# A nanobody against a YbaB/EbfC family protein

The target was a YbaB/EbfC family DNA-binding protein from Mycolicibacterium.

Target sequence: MDGVYDYPGHEVEEVADDGFGAIDGEGEPEDEEQIPVVQVINPPGTVTVTAYLNGSVAQVELDPKVTMLTEAQLADEIRFVAGVAAKRATAVVHVGTVNMLVEQGMDFREARDFVGTNMPFATPEQAGEADRALIARHSER

Starting nanobody, numbered sequentially along the chain: QVQLVETGGGLVQPGGSLRLSCTASGFTFRNSIMTWYRQAPGKQRELVAVIIIFFDATNYTDSVRGRFTISRDNTKNMVYLQMNSLKPEDTAVYYCNVFNTDSWGQGTQVTVSS

Structure prediction before any mutation:
């Protein structure tokens, strides 16, 4: 878990459709670019949010057991999980950007400060805090 | 050697639109962070928009958010600034820059006359 939020020198994967062979042989090509995502599931497994790397929600999936929640509780849980997903997703971009700048010779602290000041990204520390808060929300007291 | 050329400035009326272009060379474009700054007479140069080319991730200063859009063309190594709903306070010389370099072009003048 801690290793996910370090600065490991990895890049976001993109999946292209160029491996599908004759996809472009048809009139409307299926050359849709694959967009990297992050998926967060709450501890009960009842709410799953998939977020794009800019933090916006791509998909929300609900397990039928969410009917044990009131409407207000469900709305709050979805909002909470989506917030965690956004922080984890943008933290990937934060780490990737800092690593890219350091590889070009920039000082690590300068790179980290630039990204933190100028981009709407969660830091790795903030994403870790969000993960822990999600767990604590479901194992309170 | 980093080289930056800004084009597309001009004189427009309030509410009008302009599209600025930045041609960039001398660095690995895909791995760069590109920015637009502006400077009005007697004022400090201020950040307007930023794009992390690799991730296509953008941000804007609050005064232009929702009116300006930064974008890139990886094929041409170009960055654009689409400016809509222009206001007199947007009048300035606009510069593009590669973050973590001290290389600046001559800029392009945008004048929004009231």
């Amino acid at each position: 878990m801690d290793g996910v939020y370090d600065y490991p020198g990895h890049e976001v994967e993109e999946v292209a459709d160029d491996g599908f062979g004759a996809i472009d042989g048809e009139g409307e090509p299926e050359d849709e670019e694959q967009i990297p995502v992050v998926q967060v599931i709450n501890p009960p497994g009842t709410v799953t949010v998939t977020a794009y790397l800019n933090g916006s929600v791509a998909q929300v999936e609900l397990d039928p057991k969410v009917t044990m929640l009131t409407e207000a509780q469900l709305a709050d849980e979805i909002r909470f999980v989506a917030g965690v997903a956004a922080k984890r997703a943008t933290a990937v971009v934060h780490v990737g950007t800092v690593n890219m700048l350091v590889e070009q010779g920039m000082d690590f602290r300068e790179a980290r400060d630039f990204v933190g000041t100028n981009m709407p990204f969660a830091t790795p520390e903030q994403a870790g805090e969000a993960d822990r808060a999600l767990i604590a929300r479901h194992s309170e007291r | 050697q980093v080289q930056l050329v800004e084009t597309g400035g001009g004189l427009v009326q309030p509410g009008g639109s302009l599209r600025l272009s930045c041609t960039a060379s001398g660095f690995t474009f895909r791995n760069s962070i590109m920015t637009w700054y502006r400077q009005a007479p007697g004022k400090q140069r201020e950040l307007v928009a930023v794009i992390i080319i690799f991730f296509d991730a953008t941000n804007y200063t609050d005064s232009v958010r929702g009116r300006f859009t930064i974008s890139r063309d990886n094929t041409k190594n170009m960055v654009y600034l689409q400016m809509n709903s222009l206001k007199p306070e947007d009048t300035a010389v606009y510069y593009c820059n590669v973050f973590n370099t001290d290389s600046w072009g001559q800029g392009t003048q945008v004048t929004v006359s009231s």

All structures and effects described here came from computational prediction, and none was measured.

## CDR2 and CDR3 on the hydrophobic surface

The first mutant changed the binder's Phe55 to Trp and Phe99 to Leu, and the result was a large loss in predicted binding relative to the parent sequence, meaning the best design so far. Phe55 had rested on target Leu53, Val93 and Gly96, and Phe99 on target Leu101, Met106 and Phe114. The mutant could not be placed reliably. The larger Trp may have fitted poorly, or Leu may have covered too little surface.

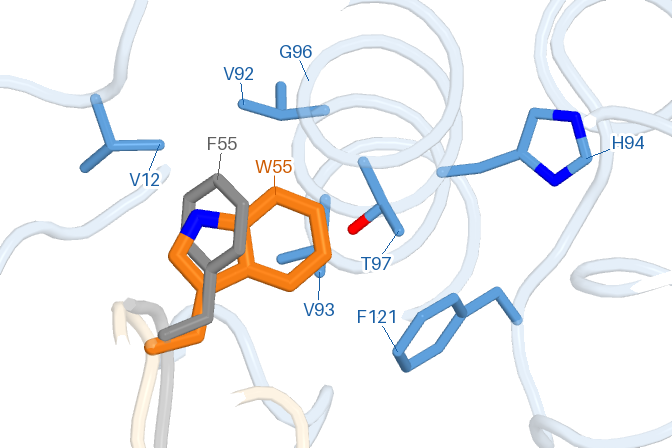
Phe55 to Trp, overlaid on the parent pose near target Val93, Gly96 and Thr97, with the old side chain gray, the new one orange and target residues blue. Throughout, dashed lines are the polar contacts of just the one model drawn; the text goes by what most predictions agree on, which may be fewer bonds.

Carrying Phe55 to Thr and Asn100 to Val, the binder was predicted to interact far more weakly than the parent sequence. Its position on the target was again uncertain. Thr is probably too short to replace a ring lying against the helix at target Gly96, although the change at Asn100, which had touched target Met106, may also have contributed.

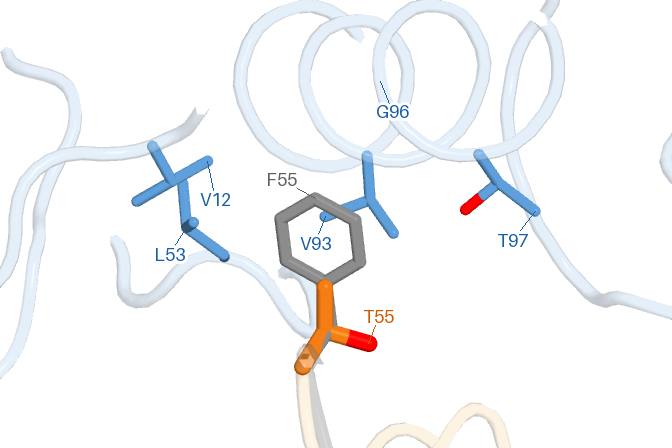
Phe55 to Thr, overlaid on the parent pose near target Leu53, Val93 and Gly96.

With Ile33 to Met and Asn59 to Tyr in place, modelled binding was much worse, and no dependable pose emerged. Ile33 had packed against target Leu101 and Phe114. Asn59 had lain on target Met119 and Pro120 while hydrogen bonding to the backbone of Asn118, an arrangement that a bulky Tyr would be unlikely to reproduce.

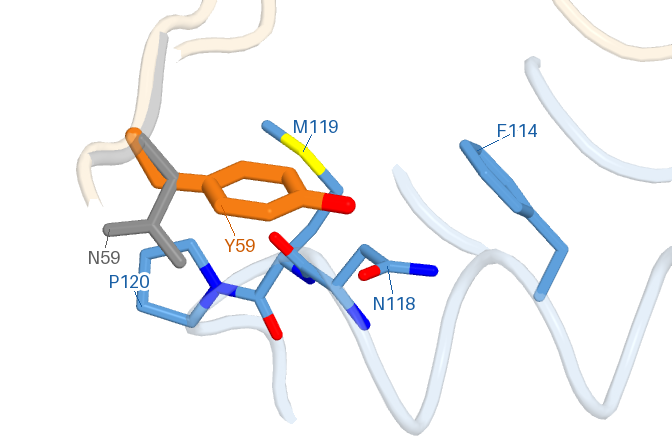
Asn59 to Tyr, overlaid on the parent pose near target Asn118, Met119 and Pro120.

For the mutant with Ile52 to Met and Phe99 to Arg, the prediction was a loss in binding. The nanobody adopted a different pose. Residue 52 left target Thr97, Met119 and Phe121 for Val93, and residue 99 left target Leu101, Met106 and Phe114 for Met100. Together, the changes appeared to unseat the binder from its original hydrophobic patches.

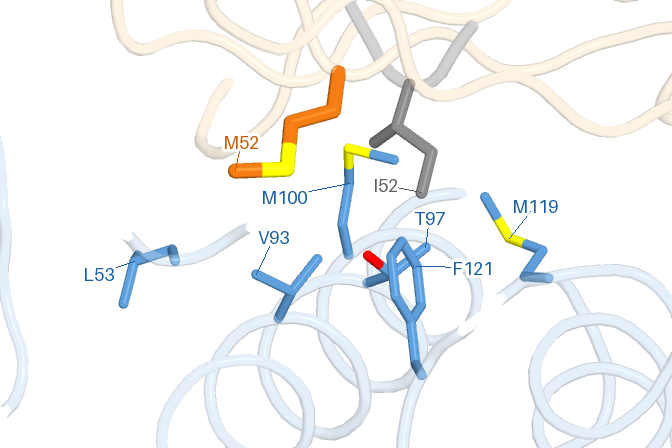
Ile52 to Met, with target Val93, Thr97, Met119 and Phe121.

## The helix from Val93 to Gln104 and its neighbors

Carrying Asn31 to Asp and Phe54 to Ile, the binder roughly matched the parent sequence in predicted binding. Asp31 kept the backbone hydrogen bond to target Gln104 but no longer packed on target Met100, which binder Ile33 now reached. Binder Asn100 lost its contact with target Met106. Residue 54 only grazed target Met100 before and after, which may explain why its ring was dispensable. The parent sequence was retained.

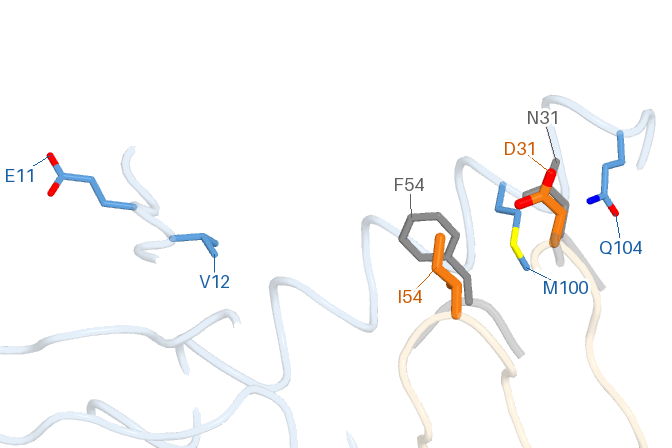
Asn31 to Asp and Phe54 to Ile, with target Met100 and Gln104.

With Phe55 to Tyr and Phe99 to Lys, the binder was expected to bind better, and this mutant became the parent sequence. Tyr55 preserved the ring's packing on target Leu53, Val93 and Gly96. Lys99 gave up target Leu101 but lay along Met106 and Phe114, a reminder that lysine has a hydrocarbon stem beneath its charge. Elsewhere, binder Ile33 reached target Thr97, and binder Asn100 gained a hydrogen bond to the backbone of target Gln104. These additions may account for the gain, but neither change was tested alone.

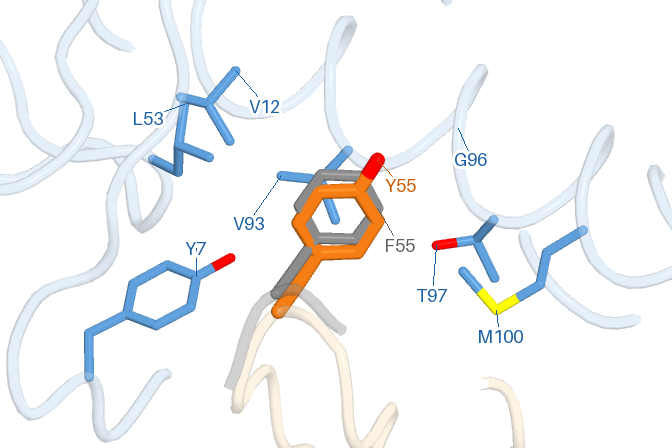
Phe55 to Tyr, with target Leu53, Val93, Gly96 and Met100.

Changing Ile33 to Val and Ala57 to Ile gave a gain in predicted binding, and both changes were carried forward. Ala57 had touched only target Phe121, whereas Ile57 also reached target Asn54 and Val93. The smaller Val33 kept target Leu101 but released Thr97 and Phe114, and binder Val50 picked up Phe114. A plausible reading is that Ile57 filled space that alanine had left empty, while the trimming at 33 was tolerated.

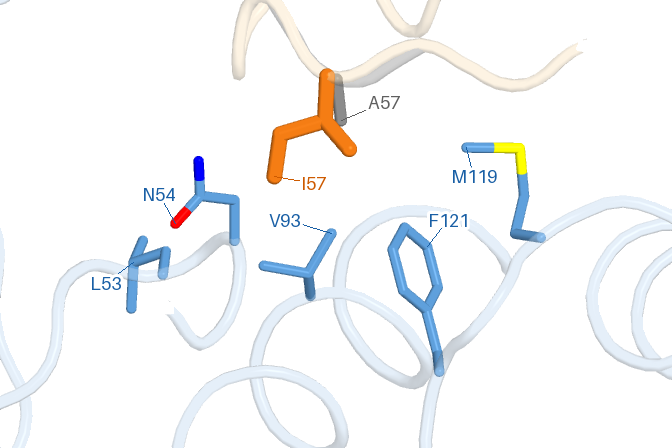
Ala57 to Ile, with the old binder overlaid on the new pose near target Asn54, Val93 and Phe121.

Carrying Asn31 to Ile and Tyr55 to Ile, the binder had a far weaker modelled interaction than the parent sequence. Tyr55 had by now spanned target Leu53, Val93 and Met100, but Ile55 merely brushed Val93. Ile31 kept the backbone hydrogen bond to target Gln104 and lost the packing on target Met100. Asp31 had lost that same packing in a mutant that held level, so the missing ring was the likelier cause. Hydrophobicity alone did not seem sufficient at 55.

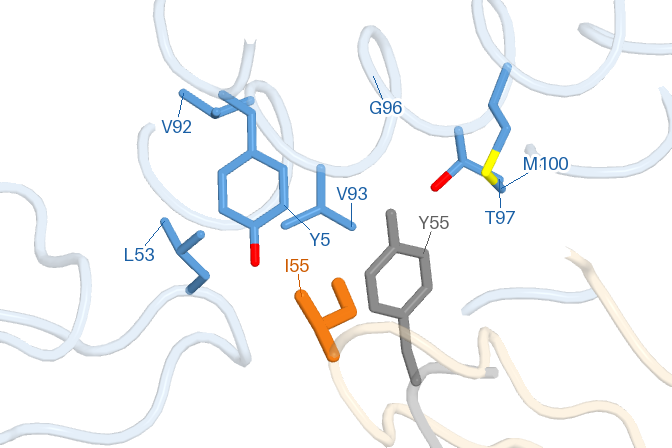
Tyr55 to Ile, with target Leu53, Val93, Gly96 and Met100.

With Thr58 to Pro and Asn100 to Arg, predicted binding was about the same, and neither change was kept. Residue 58 had little contact with target Met119 in either form. Arg100 retained the hydrogen bond to the backbone of target Gln104 and packed on that residue in place of Met106, apparently an even exchange.

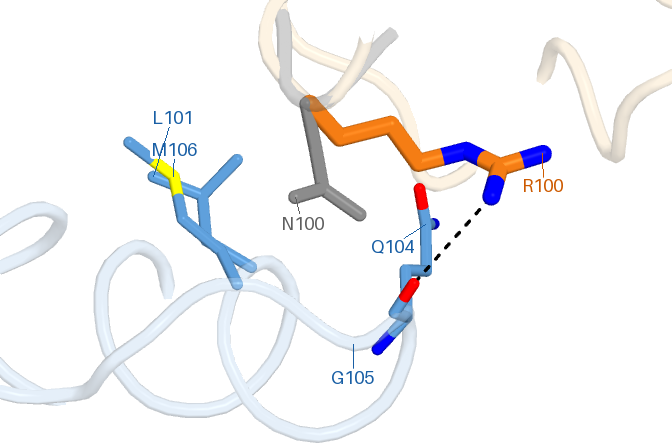
Asn100 to Arg, with target Leu101, Gln104, Gly105 and Met106.

The mutant with Arg30 to Tyr, Tyr55 to Phe and Asn59 to Glu showed a large loss in computed binding. It had no trustworthy pose from which to read contacts. Arg30 had made no consistent contact with the target, and Phe55 had been accommodated in the starting design. Suspicion therefore fell on Glu59, whose side chain cannot donate a hydrogen bond to a backbone carbonyl as Asn59 may have done at target Asn118.

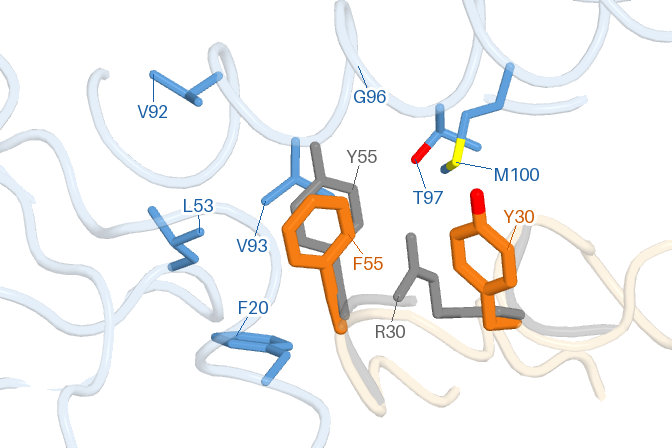
Tyr55 to Phe and Arg30 to Tyr, overlaid on the parent pose near target Leu53, Val93 and Met100.

Carrying Tyr55 to Phe and Asn100 to Ser, the binder was predicted to roughly equal the parent sequence, which stayed in place. Phe55 covered target Leu53, Val93 and Met100 just as Tyr had, suggesting that the ring mattered more than the hydroxyl. Ser100 hydrogen bonded to target Gln104 and packed on it and Leu101 instead of Met106. This result also pointed to the changes at 30 or 59 as the source of the preceding loss.

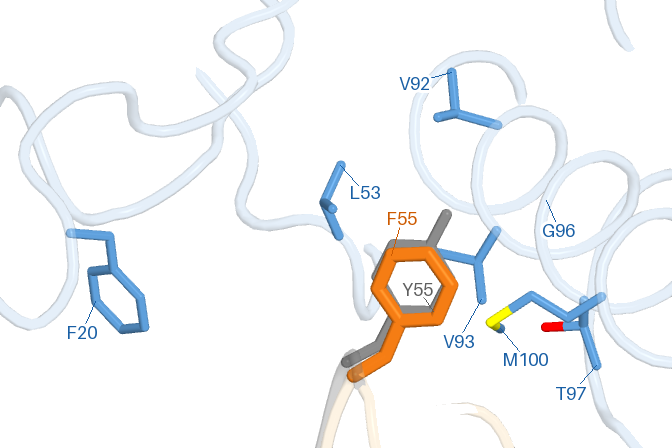
Tyr55 to Phe, with target Leu53, Val93, Gly96 and Met100.

With Asn31 to Arg, Ile52 to Leu and Thr58 to Ala, the binder was expected to bind better, and all three changes entered the parent sequence. Arg31 kept the packing on target Met100 and the backbone hydrogen bond to Gln104, and added a salt bridge with Glu103. Leu52 held target Thr97, Met119 and Phe121 as Ile had, Ala58 remained at the fringe of Met119, and binder Tyr55 regained target Gly96. The salt bridge was an attractive explanation, since Arg can lie across a hydrophobic residue and still reach an acid, but its contribution was not isolated.

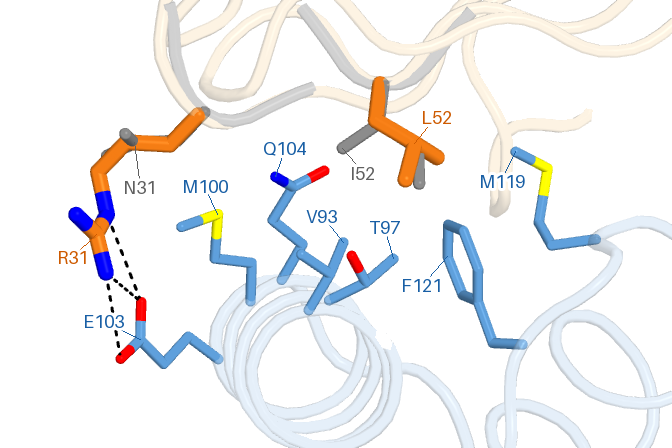
Ile52 to Leu and Asn31 to Arg, with target Thr97, Met100, Glu103, Met119 and Phe121.

Changing Ser32 to Leu, Tyr55 to Met and Lys99 to Met produced a loss in predicted binding. Met55 kept only Val93 of the target surface that the ring had covered. Met99 held target Met106 and Phe114 but not Leu101, which Lys99 had reached in this parent, and Leu32 lost a faint contact with target Gln104. Binder Leu52 also came away from target Thr97, Met119 and Phe121. New contacts from binder Val50 and Asn59 to target Asn118, and from Ile57 to target Pro120, evidently did not compensate.

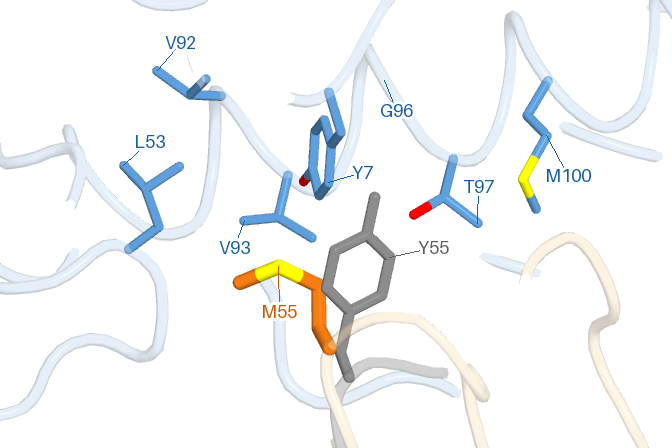
Tyr55 to Met, with target Leu53, Val93, Gly96 and Met100.

## The loop from Met119 to Phe121

Carrying Leu52 to His and Lys99 to Pro, the binder was predicted to interact far more weakly than the parent sequence. His52 packed on and hydrogen bonded to target Thr97 but abandoned Met119 and Phe121, while Pro99 kept target Met106 and Phe114 without Leu101. The pose shifted, taking binder Arg31 and Phe54 off target Met100 and Val33 off target Leu101, with new contacts at target Phe20, Asn118 and Pro120. A polar ring probably suited the hydrophobic site poorly, and proline may have distorted CDR3.

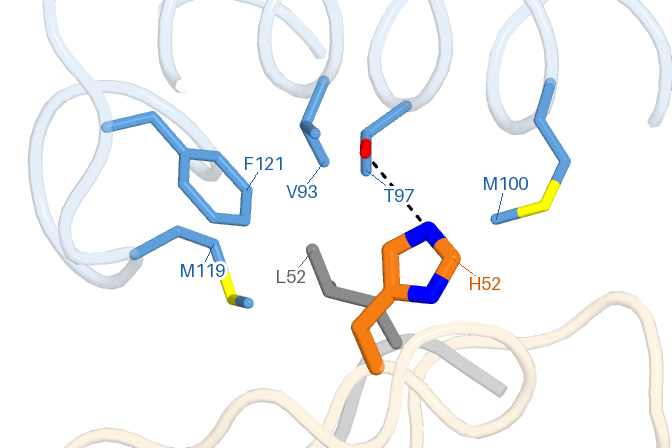
Leu52 to His, with target Thr97, Met119 and Phe121.

With Asn59 to Ile and Asn100 to Leu, modelled binding was worse. Ile59 still packed on target Met119 and Pro120, and Leu100 packed on target Gln104 instead of Met106, but the hydrogen bonds to the backbone of target Asn118 and Gln104 disappeared. Binder Val50 also lost target Phe114 and Met119. Nonpolar side chains of similar size apparently could not substitute for these amides.

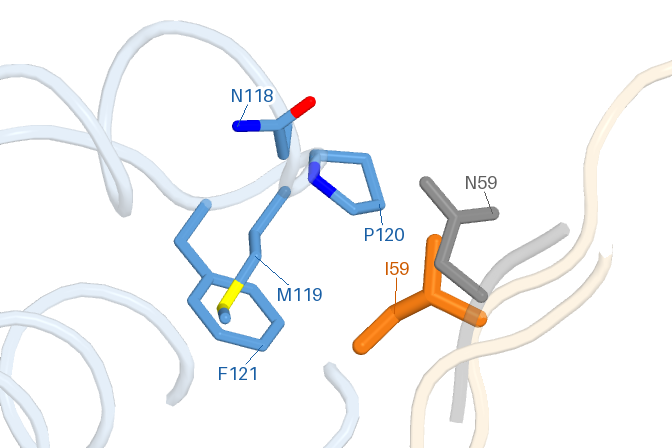
Asn59 to Ile, with target Asn118, Met119 and Pro120.

For the mutant with Leu52 to Trp and Ile57 to Phe, the prediction was a large loss in binding. Trp52 kept the target contacts of Leu, added Val93 and hydrogen bonded to Thr97. Phe57 stayed on target Phe121 but traded Asn54 and Val93 for Met119 and Pro120. The contacts alone did not explain the loss. However, the binder sat in a different pose, suggesting that the two large rings did not fit the original one.

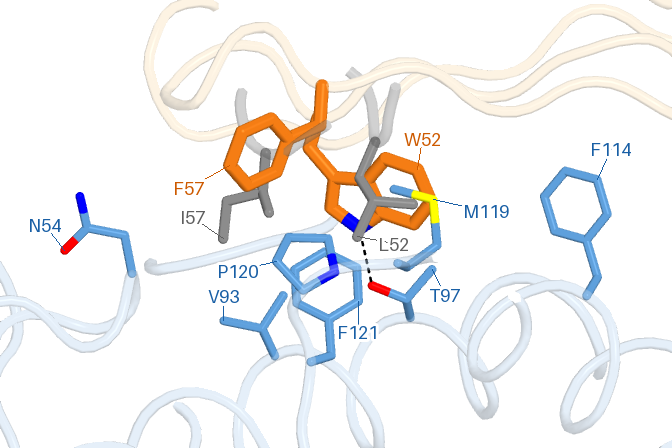
Leu52 to Trp and Ile57 to Phe, with target Val93, Thr97, Met119, Pro120 and Phe121.

## The whole interface

The best design carried Asn31 to Arg, Ile33 to Val, Ile52 to Leu, Phe55 to Tyr, Ala57 to Ile, Thr58 to Ala and Phe99 to Lys. It was predicted to bind far better than the starting nanobody, with a confidently modelled interface.

Final sequence: QVQLVETGGGLVQPGGSLRLSCTASGFTFRRSVMTWYRQAPGKQRELVAVILIFYDIANYTDSVRGRFTISRDNTKNMVYLQMNSLKPEDTAVYYCNVKNTDSWGQGTQVTVSS

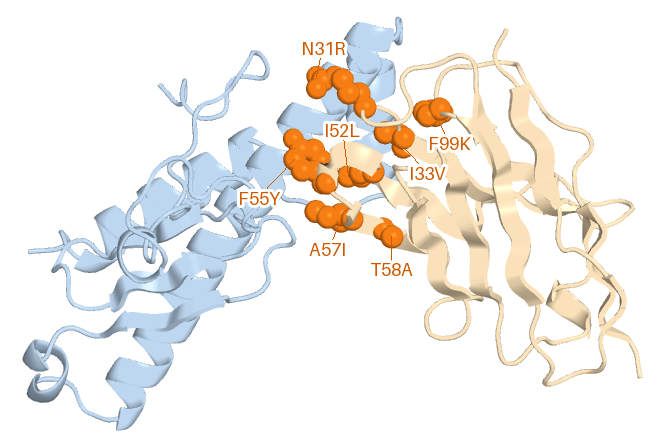
The final complex, with the target pale blue, the binder pale orange and the side chains that differ from the start as orange spheres.

The predictions favored a closely fitted, hydrophobic CDR2. Binder position 55 did best with Phe or Tyr over target Leu53, Val93, Gly96 and Met100. Position 52 suited Leu or Ile against target Thr97, Met119 and Phe121, and position 57 suited Ile beside target Val93 and Phe121. Binder Val33, Val50 and the stem of Lys99 covered the neighboring patch of target Leu101, Met106 and Phe114.

Around this core, the models favored Arg31 near target Glu103, Asn59 at the backbone of target Asn118, and a side chain at binder position 100 able to hydrogen bond to target Gln104. Binder positions 54 and 58 appeared more permissive. The changes to avoid, with the caution that each was tested alongside others, were Trp or a nonaromatic residue at 55, Met or a ring at 52, Phe at 57, Leu, Arg, Met or Pro at 99, and the loss of hydrogen bonding at 59 or 100.